The starting design is an antibody Fv that sits against a helical face of a RimI-like ribosomal protein S18 acetylase from Pseudoteredinibacter. Every structure and binding outcome here is a prediction, with no affinity measurements behind it.

Target sequence: MPNRKVHECHLDELNEAHWSLMLMADPDREVISNYLPDCRIFSVNTNGSPIALALLLGAESAYGKKLALSEGEAELINIAVILEQQGKGLAKQLIQHCIEVGRQDGLRSLWIGTGNSSLSQLALYQKMGFRLHHIVPDYFSEYPETIIENGIECLDMLRLQLRFECEVSDVRTEN

Starting design: VH: EVQLVESGGGLVQPGKSLKLSCEASGFTFSRYAMHWVRQAPGRGLESVAYIRYDGLIKKYADAVKGRFTVSRDNAKNLLFLQMNILKSEDTAMYYCARLLSTDDYWGQGTMVTVSS VL: DIQMTQSPSSLPASLGDRVTINCQASQDLLDALNWYQQKPGKAPKLLIYYVDYLADGVPSRFSGSGSGRDSSFTISSLESEDIGSYYCQQSRQLLFTFGPGTKLEIK

A model of the two together, with the target as the first chain:
Amino acid sequence: MPNRKVHECHLDELNEAHWSLMLMADPDREVISNYLPDCRIFSVNTNGSPIALALLLGAESAYGKKLALSEGEAELINIAVILEQQGKGLAKQLIQHCIEVGRQDGLRSLWIGTGNSSLSQLALYQKMGFRLHHIVPDYFSEYPETIIENGIECLDMLRLQLRFECEVSDVRTEN
Amino acid sequence: EVQLVESGGGLVQPGKSLKLSCEASGFTFSRYAMHWVRQAPGRGLESVAYIRYDGLIKKYADAVKGRFTVSRDNAKNLLFLQMNILKSEDTAMYYCARLLSTDDYWGQGTMVTVSS
Amino acid sequence: DIQMTQSPSSLPASLGDRVTINCQASQDLLDALNWYQQKPGKAPKLLIYYVDYLADGVPSRFSGSGSGRDSSFTISSLESEDIGSYYCQQSRQLLFTFGPGTKLEIK
Repeated sequence: MPNRKVHECHLDELNEAHWSLMLMADPDREVISNYLPDCRIFSVNTNGSPIALALLLGAESAYGKKLALSEGEAELINIAVILEQQGKGLAKQLIQHCIEVGRQDGLRSLWIGTGNSSLSQLALYQKMGFRLHHIVPDYFSEYPETIIENGIECLDMLRLQLRFECEVSDVRTEN
Repeated sequence: EVQLVESGGGLVQPGKSLKLSCEASGFTFSRYAMHWVRQAPGRGLESVAYIRYDGLIKKYADAVKGRFTVSRDNAKNLLFLQMNILKSEDTAMYYCARLLSTDDYWGQGTMVTVSS
Repeated sequence: DIQMTQSPSSLPASLGDRVTINCQASQDLLDALNWYQQKPGKAPKLLIYYVDYLADGVPSRFSGSGSGRDSSFTISSLESEDIGSYYCQQSRQLLFTFGPGTKLEIK
């Protein structure tokens, strides 16, 4: 049961603990370094130290354009919880925060990706309203280390999408 | 610590105008959508207005469309509600709020009484 | 707009009772459903978010459940400090809307 408030971090607040979290989700430091400056950064902290982290990337950013995100889209590109705090709803809390931020920002959709081996994440994201959209085969095959989860080799990226029903016509400026 | 402080309430005659203010502190105000929620005495909560973080998108309850205008000054961390053509049914406690389920904040409210 | 209803409107109960409040929406909320407590003279306080997650510092005797259009809120054993009004709120679609409320009173 999560009992911590979500904190939005500035880039200059990040330290070794934040990097350790980001690397749990995406073990490629060069890739993280390319998208991190373009992200909104949300953490849950205990005693001033992050125990969970989420990065939200908008389509209008330089990296979002490189990924070909369409106007009005964003991606939860990195989410991690320290090992001893997993299974306590922290990831759900951060994902929910980003969904609500995106809804109130007027986004049309939100993207998330996970490996084919990440069965608990796949279940979580679908329960939160994300739907399977498509697969990017062999996405992880160029990683230097083989990743095995649940006895399954992590090879493919599963792309999931949450579509907001904000109905763009209903958010027009008045006066 | 996050704080939202409303002001500008009071007694006003029907047909007149009143402008409410909300001063925000303890978070990056310019990055978050804001809401006005009201509660008539002895009644339930009613959303009145929404304004996007940049002030460019606004939504209103049907009961106040055309009469109320929400606005914000991100440089001064201020949220406003301009209430025109006030009616007795607008009598309520007015709350300024940042409505994120995981990080939800409300002000103390400011009372508006519309009475002749 | 998503319309919210709530039942009962008033709920007299005794200390130690299990109490349940129901909420129904005019369309599927995709779990974007929250529960608030309001004590007289105070701003509302979030108790439960996203159907069944307890907010920070909320006692475990509070719980939520539901899916789609239907949700419920339960206090497993009523305590005197739980007296007040309870509101469901949808956060699926702007403008957010609240249920009409349930006034929980000591019998």

HC and LC mark the binder's heavy and light chains, each numbered sequentially. Target Gln104 lies at the centre of the interface, hydrogen-bonded to HC His35, Tyr50 and the Leu99 backbone, and flanked by HC Ala33 and LC Leu94 and Phe96. CDR-H3 covers target His97, Glu100 and Val101, while CDR-L2 meets target Lys92 and Gln96.

## Step 1: HC I57V + K59R

The CDR-H2 pair HC I57V + K59R gives a poorer predicted binder than the starting design. HC Ile57 only grazes target Arg172, and HC Lys59 has no consistent partner. Both substitutions are conservative, yet the variant cannot be placed reliably on the target, a result these sparse contacts do not explain.

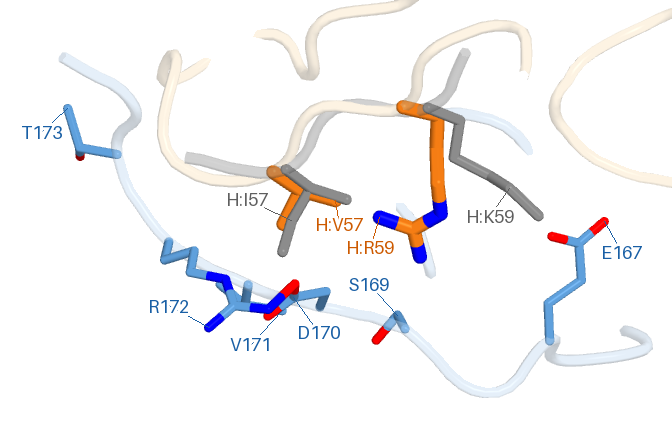
HC I57V + K59R near target Val171, Arg172 and Thr173, with old side chains in gray, new ones in orange and target residues in blue. The close-ups each come from a single predicted structure, whose polar contacts are dashed; the text goes by what most predictions agree on, which may be fewer bonds.

## Step 2: HC A33N + LC R92Y

Predicted binding is weaker with HC A33N + LC R92Y. In CDR-H1, the asparagine replaces alanine's simple packing against target Gln104 with hydrogen bonds to Gln104 and Asp105. In CDR-L3, the tyrosine keeps the backbone bond to target Arg103 and leans against it, but gives up a salt bridge to target Glu165.

Other contacts come and go, and the losses include the bond from HC His35 to target Gln104. New hydrogen bonds may be worth little if they displace existing ones, though either substitution could be responsible.

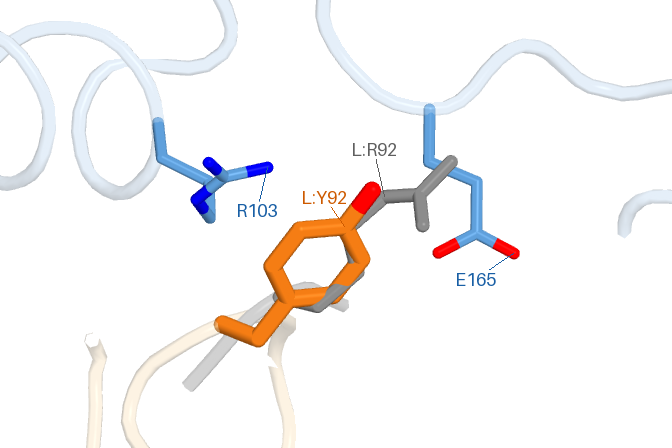
LC R92Y beside target Arg103 and Glu165.

## Step 3: HC K58I

On its own, HC K58I is expected to reduce affinity sharply. This CDR-H2 lysine just brushes target Glu174, and with isoleucine no dependable binding arrangement emerges. Losing a positive charge near an acidic residue may contribute, but so faint a contact hardly accounts for the size of the effect.

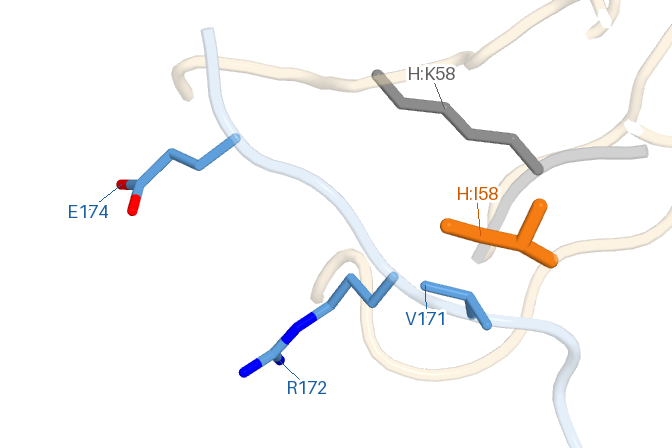
HC K58I with target Val171, Arg172 and Glu174.

## Step 4: HC S101Y + LC Y50Q

With HC S101Y + LC Y50Q, the design is far less likely to bind, by the model. HC Ser101 in CDR-H3 hydrogen-bonds to target Glu100 through both backbone and side chain, while LC Tyr50 in CDR-L2 rests against target Lys92, Gln96 and Met128. The variant's placement is uncertain. A bulky ring may not fit where serine does, but that cannot be separated from the LC change.

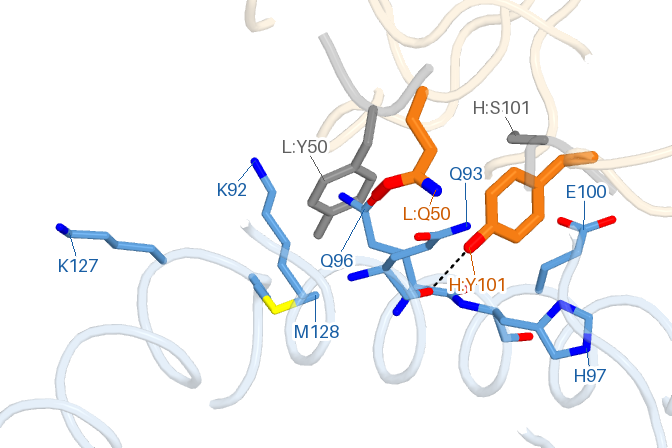
HC S101Y + LC Y50Q among target residues including Lys92, Gln96, Glu100 and Met128.

## Step 5: HC Y53L + LC S91L

HC Y53L + LC S91L is predicted to be very harmful. Beforehand, the CDR-H2 tyrosine lies against target Asp105, and the CDR-L3 serine bonds to target Arg103 through its backbone. Afterwards the model finds no convincing fit. Leucine could make the same backbone bond, so crowding at LC position 91 is one plausible cause, and loss of the HC ring is another.

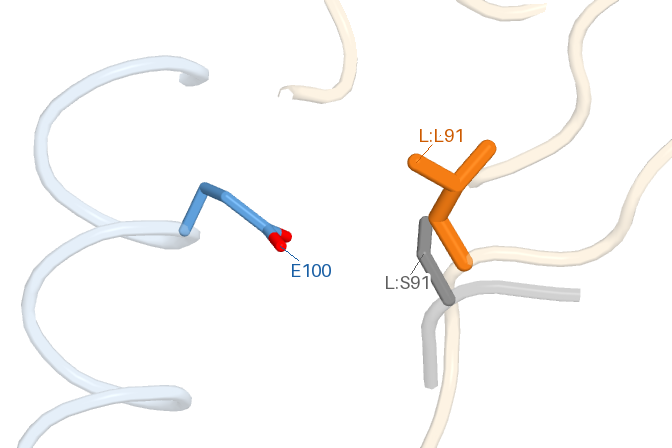
LC S91L near target Glu100.

## Step 6: LC Y50I

LC Y50I is expected to enhance affinity, and the variant replaces the starting design as the current lead. Where tyrosine spans target Lys92, Gln96 and Met128, isoleucine touches only Gln96. The smaller footprint does not itself explain the gain, but a compact hydrophobic side chain may settle more easily against this helix.

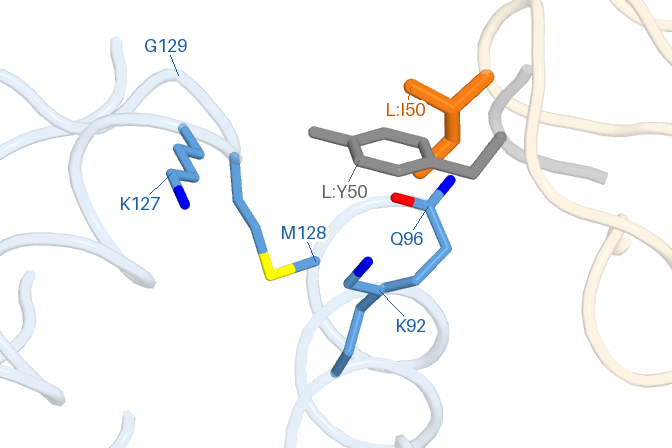
LC Y50I with target Lys92, Gln96, Met128 and their neighbours.

## Step 7: HC L100R + LC D56V

Adding HC L100R + LC D56V to the current lead makes a much poorer predicted binder. HC Leu100 in CDR-H3 nestles against target Glu100 and Val101, and LC Asp56 in CDR-L2 hydrogen-bonds to the backbone of target Arg4. The variant has no trustworthy docked position. Arginine puts a charge where a hydrophobic side chain sat, and valine's side chain cannot hydrogen-bond, so either could be costly.

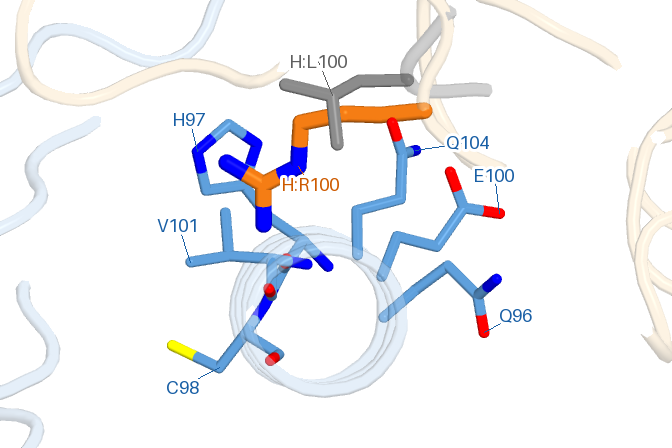
HC L100R, with the variant laid onto the earlier design's pose, near target His97, Glu100 and Val101.

## Step 8: HC K58R + LC I50V

Predicted binding becomes far weaker with HC K58R + LC I50V. Locally, little changes: the arginine skims target Thr173 as well as Glu174, and valine still meets target Gln96. Elsewhere, HC Ser101 loses its backbone bond to target Glu100, suggesting that even conservative substitutions can disturb the central contacts.

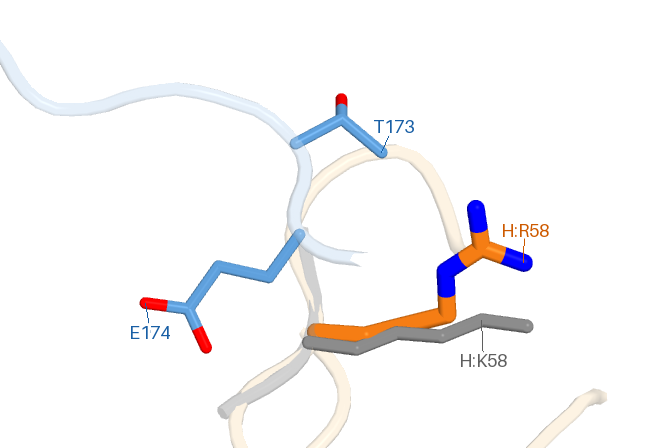
HC K58R beside target Thr173 and Glu174.

## Step 9: LC F96M

By the model, LC F96M leaves the design less likely to bind. The CDR-L3 phenylalanine presses against target Gln104, whereas methionine makes only glancing contact with Glu100, Arg103 and Gln104. LC Leu94 gains contact with target Glu167, but HC Ser101 again loses its backbone bond and HC Thr102 leaves target Gln93. A rigid ring probably supports this region better than a flexible chain.

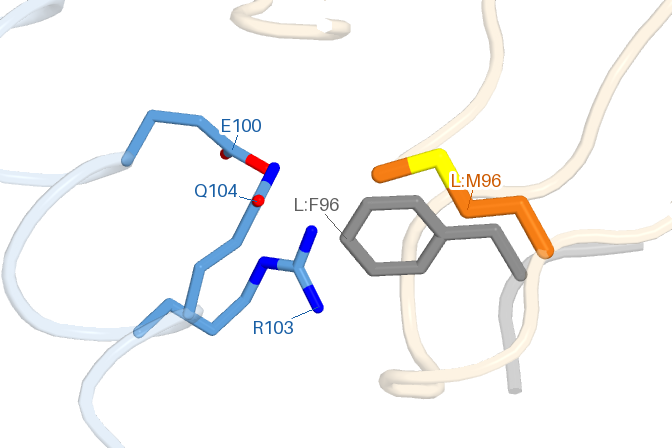
LC F96M facing target Glu100, Arg103 and Gln104.

## Step 10: LC L54I

LC L54I is predicted to be harmless, with no clear benefit either. Neither leucine nor isoleucine at this CDR-L2 position holds a steady contact with the target, which fits the neutral result. The current lead stays as it is.

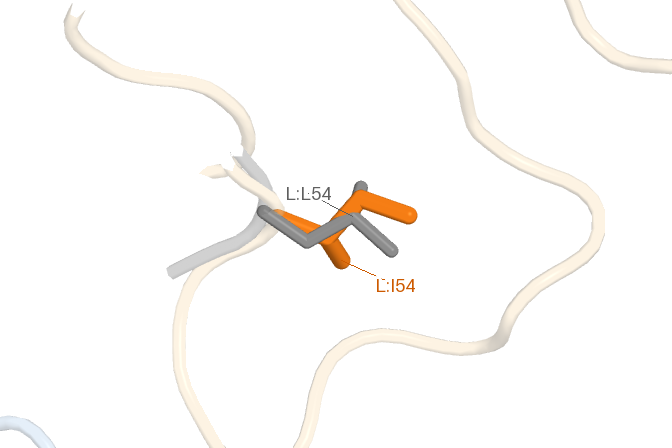
LC L54I, with the old binder laid onto the new pose and no target residue close enough to draw.

## Step 11: HC L100E + LC Y53R

A large drop in affinity is expected from HC L100E + LC Y53R. The new contacts cannot be modelled with confidence, but the old ones suggest charge repulsion. Glutamate replaces a leucine lying against target Glu100, and arginine replaces a CDR-L2 tyrosine lying against target Lys92. Variants with either charge at HC position 100 fare badly, consistent with a hydrophobic preference, although each carries a second substitution.

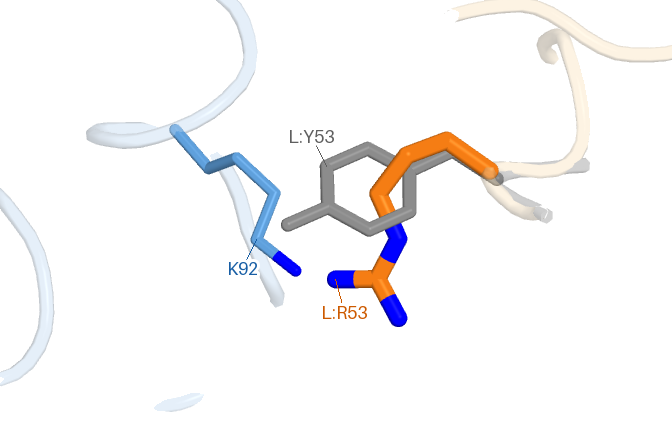
LC Y53R near target Lys92, with the variant laid onto the earlier design's pose.

## Step 12: HC L56F + LC D56S

The combination HC L56F + LC D56S is a far poorer predicted binder. In CDR-H2, phenylalanine reaches target Arg172, where leucine had no regular partner. The LC serine loses aspartate's hold on target Arg4 and only brushes Asn3 and Lys5. The whole binder also shifts, so the cause is hard to localize.

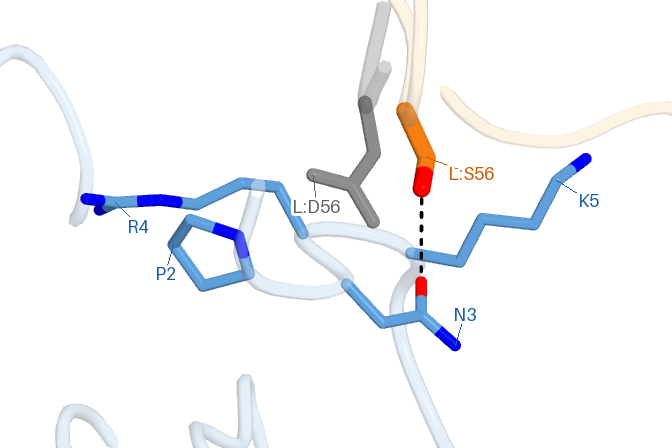
LC D56S near target Pro2 through Lys5, with the old binder laid onto the new pose.

## Step 13: HC R31K + LC R92F

Predicted binding is stronger with HC R31K + LC R92F, and both join LC Y50I in the current lead. In CDR-H1, lysine keeps the salt bridge that arginine makes with target Glu8 while avoiding its close approach to the like-charged target Arg40. The LC phenylalanine trades a salt bridge with target Glu165 for a backbone bond to Arg103, and LC Tyr49 gains a hydrogen bond to target Gln93. Relief of repulsion is a reasonable explanation, but neither substitution is tested alone.

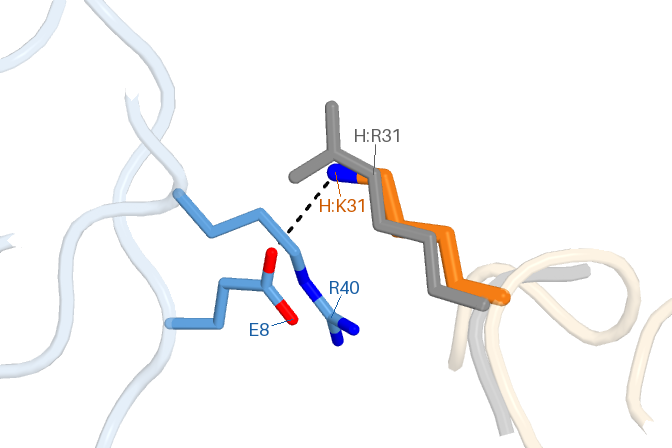
HC R31K with target Glu8 and Arg40.

## Step 14: HC Y32A + LC L54I

Together, HC Y32A + LC L54I are predicted to be helpful, and both are carried forward. Alanine removes the CDR-H1 tyrosine's hydrogen bond to target Glu8, while LC Ile54 now just reaches target Asn3. HC Lys31 also loses its salt bridge, and the side chains of HC Ser101 and Thr102 lose their bonds to target Glu100 and His97.

These losses do not explain the gain. LC L54I was neutral alone, which hints at a role for the alanine, but that was in an earlier lead.

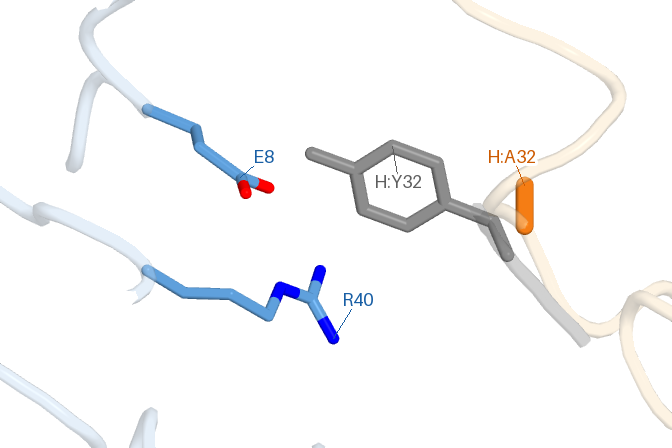
HC Y32A near target Glu8 and Arg40.

## Step 15: LC A32V

LC A32V makes the design much less likely to bind, by the model, and is not kept. The CDR-L1 alanine lightly touches target Gln96, and the valine variant finds no reliable position on the target. There may be too little room here for a branched side chain.

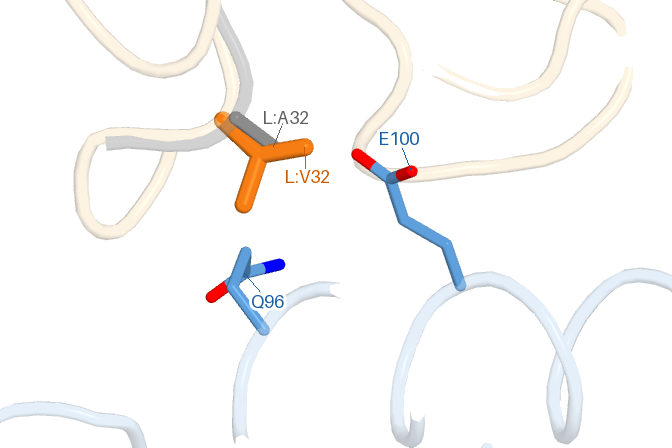
LC A32V beside target Gln96 and Glu100.

## The resulting design and what the target favors

The best design comes from step 14 and carries HC R31K + Y32A with LC Y50I + L54I + R92F. Its modelled interface is confident, and it is a far better predicted binder than the starting design.

Final design: VH: EVQLVESGGGLVQPGKSLKLSCEASGFTFSKAAMHWVRQAPGRGLESVAYIRYDGLIKKYADAVKGRFTVSRDNAKNLLFLQMNILKSEDTAMYYCARLLSTDDYWGQGTMVTVSS VL: DIQMTQSPSSLPASLGDRVTINCQASQDLLDALNWYQQKPGKAPKLLIYIVDYIADGVPSRFSGSGSGRDSSFTISSLESEDIGSYYCQQSFQLLFTFGPGTKLEIK

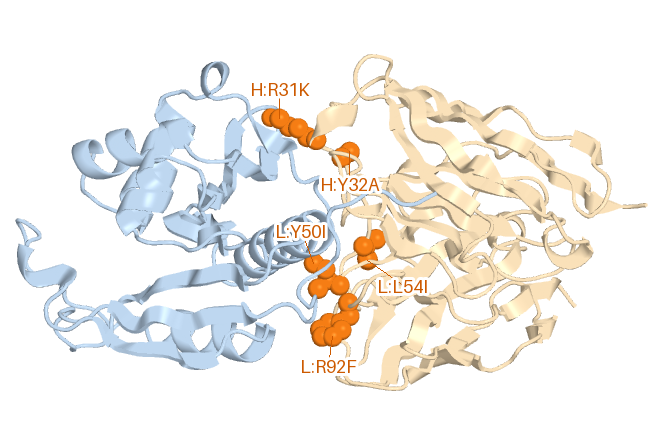
The whole final complex, with the target in pale blue, the binder in pale orange and side chains that differ from the start as orange spheres.

The predictions favor a binder that encloses target Gln104, with a small HC Ala33, hydrogen bonds from HC His35, Tyr50 and the Leu99 backbone, and nonpolar walls from LC Leu94 and the aromatic Phe96. Alongside, HC Arg52 and Tyr53 hold target Asp105, and the backbones of LC Ser91 and Phe92 hold target Arg103. Around target Glu100, they favor a hydrophobic HC Leu100 and a small HC Ser101 with its backbone bond intact.

Further along the helix, isoleucine is preferred to tyrosine at LC position 50, against target Gln96. LC Tyr49 and Tyr53 meet target Gln93, and the acidic LC Asp31 pairs with target Lys92.

Single substitutions argue against valine at LC position 32, methionine at LC position 96 and isoleucine at HC position 58. Paired ones warn, less certainly, against charge at HC position 100, bulk at HC position 101 or LC position 91, and replacing LC Asp56. Overall, the predictions favor an uncrowded fit along the helix over extra contacts at its edges.